The target is a cyclic nucleotide-binding domain-containing protein from Sphingobacterium, and the sequence used here may be just one domain of it. Its binding site is mostly helical, a run of hydrophobic and aromatic side chains mixed with charged ones, bordered by loops and strands.

Target sequence: MIDFDFRHLDLYISTSPEQRQQICAVLKQRHVRKGHTLMLDQDDLIYIHEGLLVIINNDSDAIEHFIAEHDIAIYPARHSPYALQALEDSSIYYIKHDDVVHVLNKSNNLNLIRAYHKMLLYWAYQRLARTELLLLPAREAKEMFYKRYKHIALRLQSKSIASYLHMDPSYFSKL

The starting design was a 66-residue minibinder: MSKKEKFFNNENWKIVKKIAEGSVTVEELMEKGYSLKDLEKIAKDSQKDFKKFEKEIKSGKYSLDD

In silico complex, binder last:
Amino acid sequence: MIDFDFRHLDLYISTSPEQRQQICAVLKQRHVRKGHTLMLDQDDLIYIHEGLLVIINNDSDAIEHFIAEHDIAIYPARHSPYALQALEDSSIYYIKHDDVVHVLNKSNNLNLIRAYHKMLLYWAYQRLARTELLLLPAREAKEMFYKRYKHIALRLQSKSIASYLHMDPSYFSKL
Amino acid sequence: MSKKEKFFNNENWKIVKKIAEGSVTVEELMEKGYSLKDLEKIAKDSQKDFKKFEKEIKSGKYSLDD
Repeated sequence: MIDFDFRHLDLYISTSPEQRQQICAVLKQRHVRKGHTLMLDQDDLIYIHEGLLVIINNDSDAIEHFIAEHDIAIYPARHSPYALQALEDSSIYYIKHDDVVHVLNKSNNLNLIRAYHKMLLYWAYQRLARTELLLLPAREAKEMFYKRYKHIALRLQSKSIASYLHMDPSYFSKL
Repeated sequence: MSKKEKFFNNENWKIVKKIAEGSVTVEELMEKGYSLKDLEKIAKDSQKDFKKFEKEIKSGKYSLDD
């Protein structure tokens, strides 16, 4: 049985001992080496225990999101151009989508449904916020990025940040 | 259809889910005529829809299996 530290979720969701047992029964672990792609299925839930992943758009080669420790993410749609790649050696927990649905459908799990809805809403807002940021003048977009991602900025190469902002690395460096 | 199924078939929720999972991009929706403000309203409305659903379950009027 996986020994998951639910304290990292307490700020997000309060769980009963029974709910923790239900989650742990379906929780799985995986390690992903730096530079390698994480291979899961659409709508699988991912929790970053240690490391740093990115969502890459394979059509544009652009980084669209950074996912760091204690973030919860959703594996991208099957027919999307998106892939998850590790920028650092990473340890993750995940739950297969069918198991997510099973847990959410159990009696007395309304708070888990609320948390799931809030997590999806968070990701929708993240995608809207990125689009809004990309509409800003370049210097403002760079400033907003560092404000938003100050918790991981020192771990990122400037080329990765430039990729996220749709900027040429040389241009990004001059700002 | 159960109360849970009715909520998960809600139009605002479906749009939020598609954006969140990347089944549709924000740019694609904007090409179809949505503004960022429209999409923010959809997200806010899905949140209001969930609060209504939650209140109905907590009041004892319906269970999650109804």

Binder helices 2 and 4 supplied most of the contacts, along the target's stretch from L110 to E132. Each variant was built on the best design so far, the incumbent, and compared with it. All structures and binding effects here came from computation, not from measurement.

The first mutation was A43E, in binder helix 4, where the alanine rested against target Y125. Predicted binding was weaker. The glutamate touched target A124 and hydrogen-bonded to the backbone of Y125, while binder L36 lost target T131 and binder K4 lost target I113. One hydrogen bond probably could not pay for placing a charge in such hydrophobic surroundings.

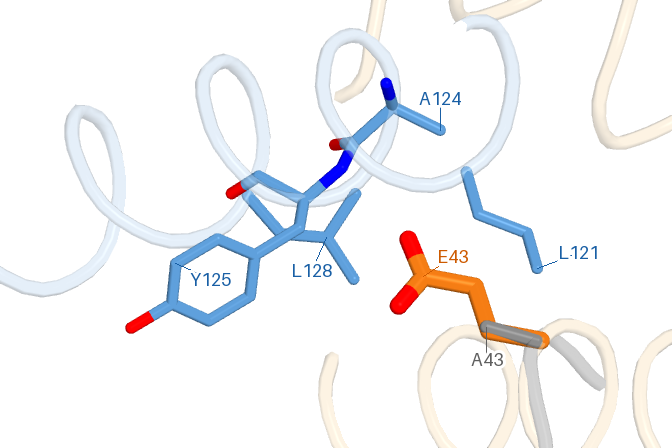
A43E beside target L121, A124, Y125 and L128, with the old side chain in gray, the new one in orange and target residues in blue. Dashes in these pictures mark polar contacts in a single prediction; the text counts only contacts that most of the models share.

I19V shortened a helix 2 side chain that lay against target A124 and R127, at a position whose backbone also hydrogen-bonded to R127. The mutation was predicted to impair binding severely. Valine kept no steady contact with the target, the binder shifted, and its K4 and K17 lost contacts too. Isoleucine's extra methyl group seems to have helped seat the helix.

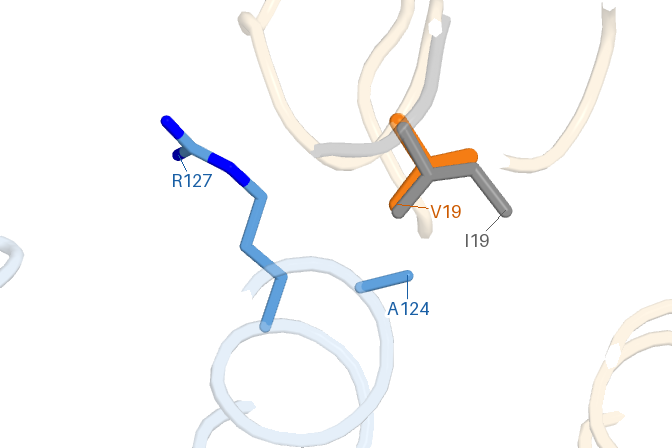
Position 19 in I19V, with target A124 and R127.

Next door, A20P replaced an alanine that nestled against target L120, W123 and A124 and made its own backbone hydrogen bond to R127. Predicted binding was far weaker, and the model could not place the binder with confidence. Proline lacks an amide hydrogen and distorts helices, so it may have disturbed the backbone geometry that R127 engaged.

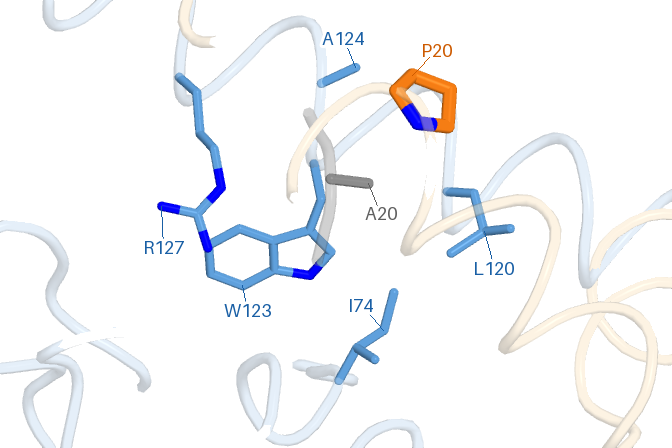
A20P overlaid on the incumbent's pose, near target L120, W123, A124 and R127.

A20W put the largest side chain in that same spot between target L120, W123 and A124. This too brought a steep fall in predicted binding, with no reliable pose. The indole ring probably had nowhere to go. Together, the two substitutions suggest that the position needs a residue both small and comfortable in a helix.

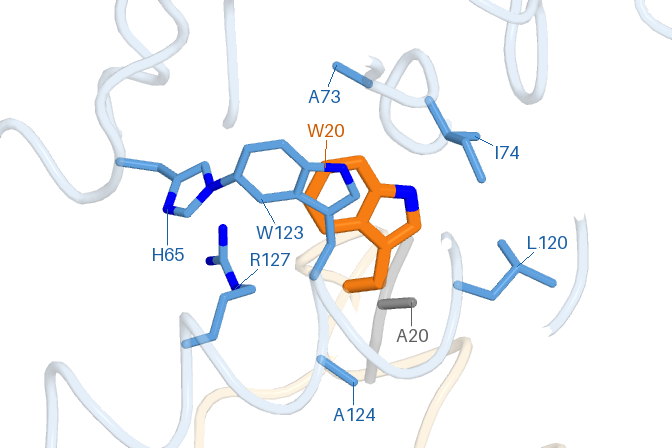
A20W among target I74, L120, W123, A124 and R127.

In helix 1, F7S exchanged a phenylalanine that leaned on target H117 for a small polar residue. Predicted binding was much weaker, and the binder's placement became uncertain. That one contact hardly explains so large an effect; the ring may also have helped hold the binder's helices together.

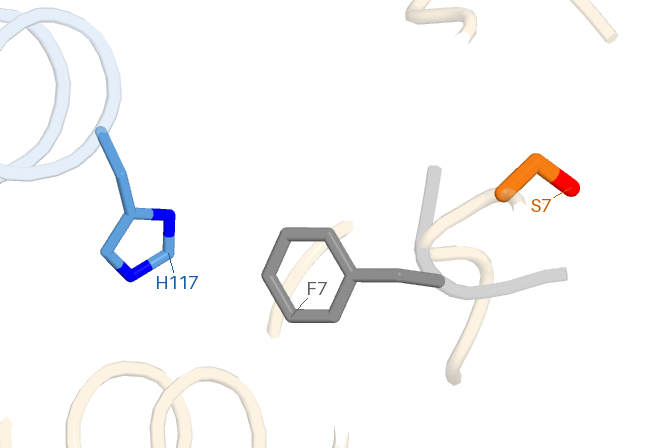
F7S next to target H117.

G22E added a charged side chain to the loop after helix 2, where glycine only grazed target A77, S80, Y82 and R127. It was predicted to impair binding greatly. No dependable complex emerged, despite the nearby arginine as a possible partner. Glycine may have been needed to fit a tight space or to adopt a turn that other residues find difficult.

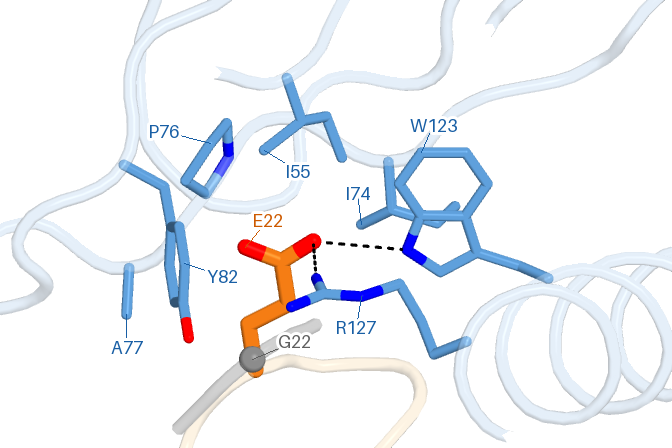
G22E with target I74, P76, A77, Y82, W123 and R127.

S46H enlarged a helix 4 serine that made only glancing contact with target H117 and L121. The variant's predicted binding was far weaker, and its pose was unresolved. Light contact need not mean spare room, and the imidazole likely crowded the closely facing helices.

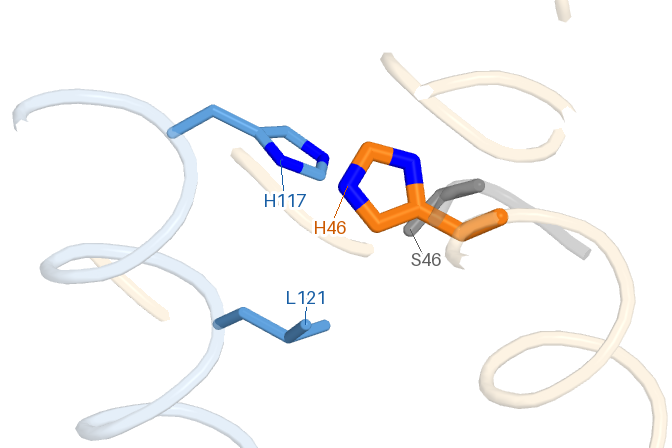
S46H superimposed on the incumbent's pose, with target H117 and L121.

One turn along, F50Y added a hydroxyl to a ring that sat against target I113, R114 and H117. Predicted binding dropped sharply, leaving no trustworthy pose to inspect. If the ring's tip was enclosed, the hydroxyl could have clashed or been buried without a hydrogen-bonding partner.

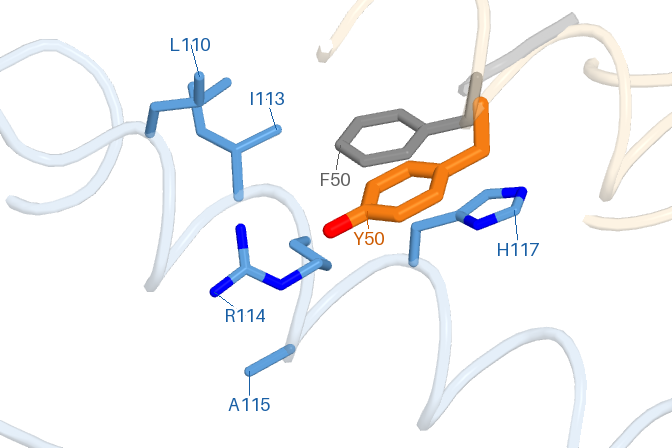
F50Y laid onto the incumbent's pose, near target L110, I113, R114 and H117.

S46L tried a hydrophobic replacement for the serine that skimmed target H117 and L121. Predicted binding was again much weaker, and the model settled on no convincing arrangement. Since histidine and leucine differ in chemistry but fared alike, size was the likely problem.

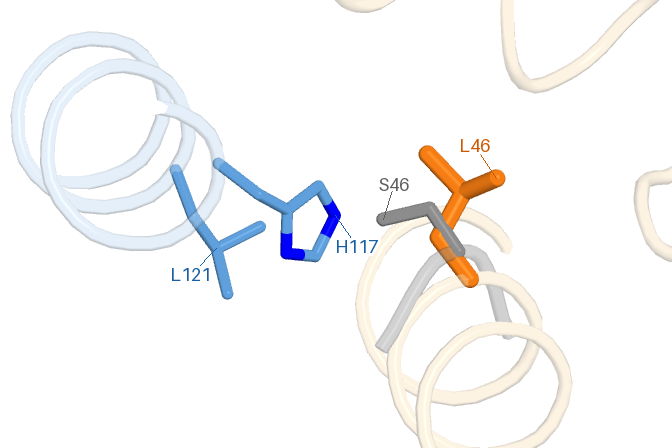
S46L overlaid on the incumbent's pose, beside target H117 and L121.

G22P put a rigid residue in place of the loop glycine near target A77, S80, Y82 and R127. A large loss of predicted binding followed, with the docking left in doubt. Like glutamate, proline adds bulk and restricts the backbone, so either tight space or an unusual turn could account for both results.

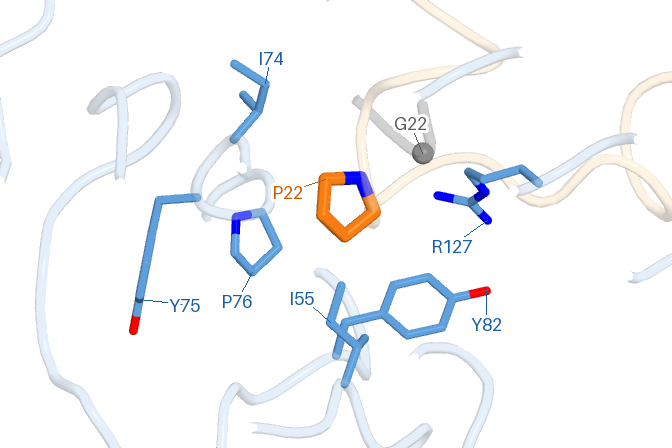
G22P among target I74, Y75, P76, Y82 and R127.

L36K introduced a positive charge early in helix 4, where leucine touched target T131 and E132. Predicted binding was essentially unchanged, and the starting design remained the incumbent. The lysine formed a salt bridge with E132 but gave up T131; elsewhere, binder K4 settled against target N105 and binder F7 lost target H117. At this edge of the site, an ion pair apparently offered no advantage over the leucine.

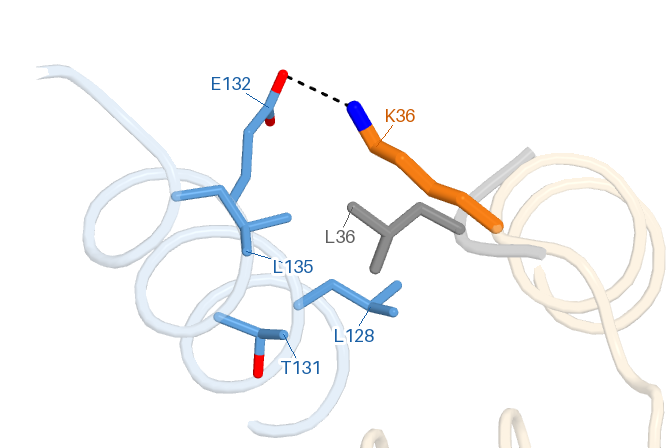
L36K with target L128, T131, E132 and L135.

E40I replaced a helix 4 glutamate that sat close to the like charge of target E132. Predicted binding was stronger, and this variant became the incumbent. The isoleucine only brushed target Y125 and L128, while binder L36 gained contact with L128. The binder also lost the K4 hydrogen bond to target N105 and the contacts of its W13 and K17 with target Y116 and L120, respectively. With so little packing from the isoleucine itself, relief of charge repulsion was the likeliest benefit.

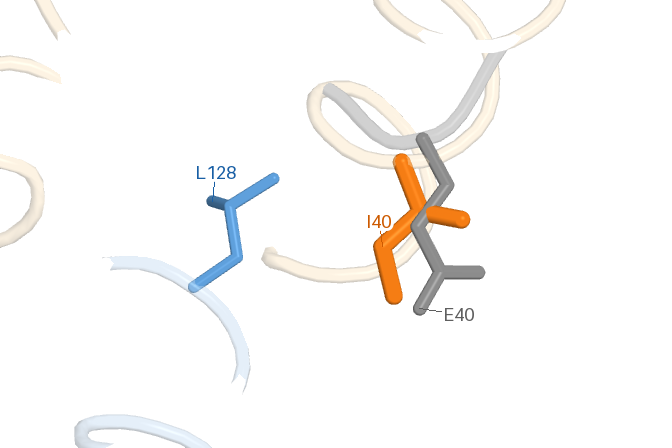
E40I next to target L128.

On that background, A43L enlarged the alanine that had rested on target Y125. It was predicted to improve binding and was carried forward with E40I. Leucine reached target L121 and A124 as well as Y125. Binder W13 regained target Y116, and binder V16 and K17 met target L120, although binder F7 and L36 lost target H117 and L128, respectively. Set against A43E, this suggests that there was room for a larger side chain, provided it matched the hydrophobic surface.

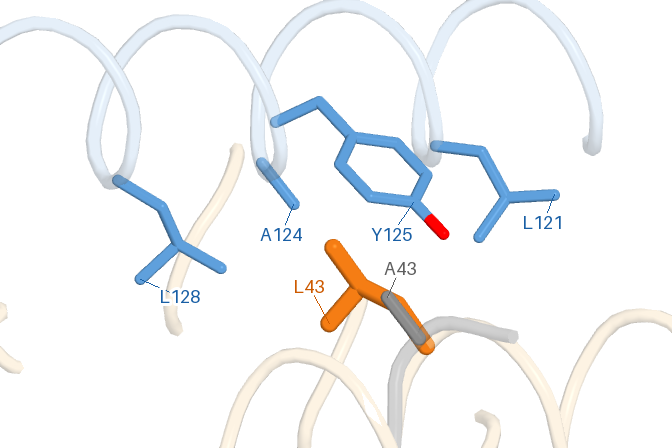
A43L with target L121, A124, Y125 and L128.

W13F trimmed a helix 2 tryptophan that spanned target Y116, H117 and L120. Predicted binding came out stronger, so the mutation joined the other two in the incumbent. Phenylalanine kept H117 and L120 but let go of Y116, and binder F7 returned to H117. The smaller ring may have allowed both aromatics to settle around the histidine, though the contacts alone do not establish why it helped.

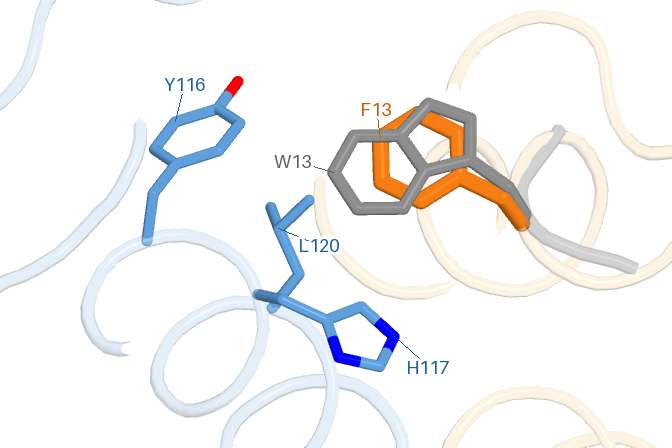
W13F beside target Y116, H117 and L120.

L36P put proline in place of the leucine lying against target T131 and E132. Predicted binding stayed about level, and the mutation was not kept. Proline made only faint contact with target L128 and E132. Binder I40 took up contact with L128 as binder L43 lost it, and binder E27 hydrogen-bonded to target T131. Proline is often tolerated near the start of a helix, and, as with lysine, the result suggests that this leucine contributed little that could not be replaced.

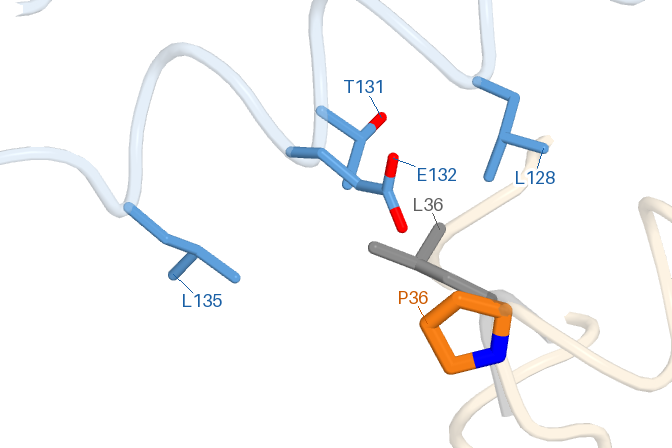
L36P with target L128, T131, E132 and L135.

The best design overall combined W13F/E40I/A43L. Its predicted binding was far stronger than that of the starting design, and its interface was modelled with confidence.

Final sequence: MSKKEKFFNNENFKIVKKIAEGSVTVEELMEKGYSLKDLIKILKDSQKDFKKFEKEIKSGKYSLDD

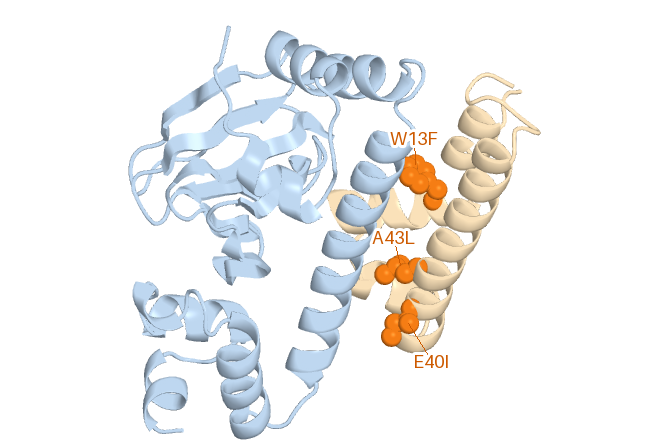
The final complex, with the target in pale blue, the binder in pale orange and the side chains changed from the start as orange spheres.

For this target, the predictions favor a close hydrophobic fit along the helical site. Around target H117, they favor phenylalanine at binder positions 7, 13 and 50. Further along, they favor leucine at binder 43, against target L121, A124, Y125 and L128, and isoleucine at binder 19 with alanine at 20, where the backbone hydrogen-bonds to target R127. Binder 22 did best as glycine and binder 46 as serine, which hydrogen-bonded to target H117 in the final model. Salt bridges from binder K17 to target D43 and from binder E54 to target R114 were also present, but their value went untested.

The predictions argue against negative charge at binder 40 and 43, bulk at 20, 22 and 46, proline at 20 and 22, smaller side chains at 7 and 19, and a hydroxyl on the ring at 50. Binder 36 was the forgiving position, accepting leucine, lysine or proline with little change in predicted binding.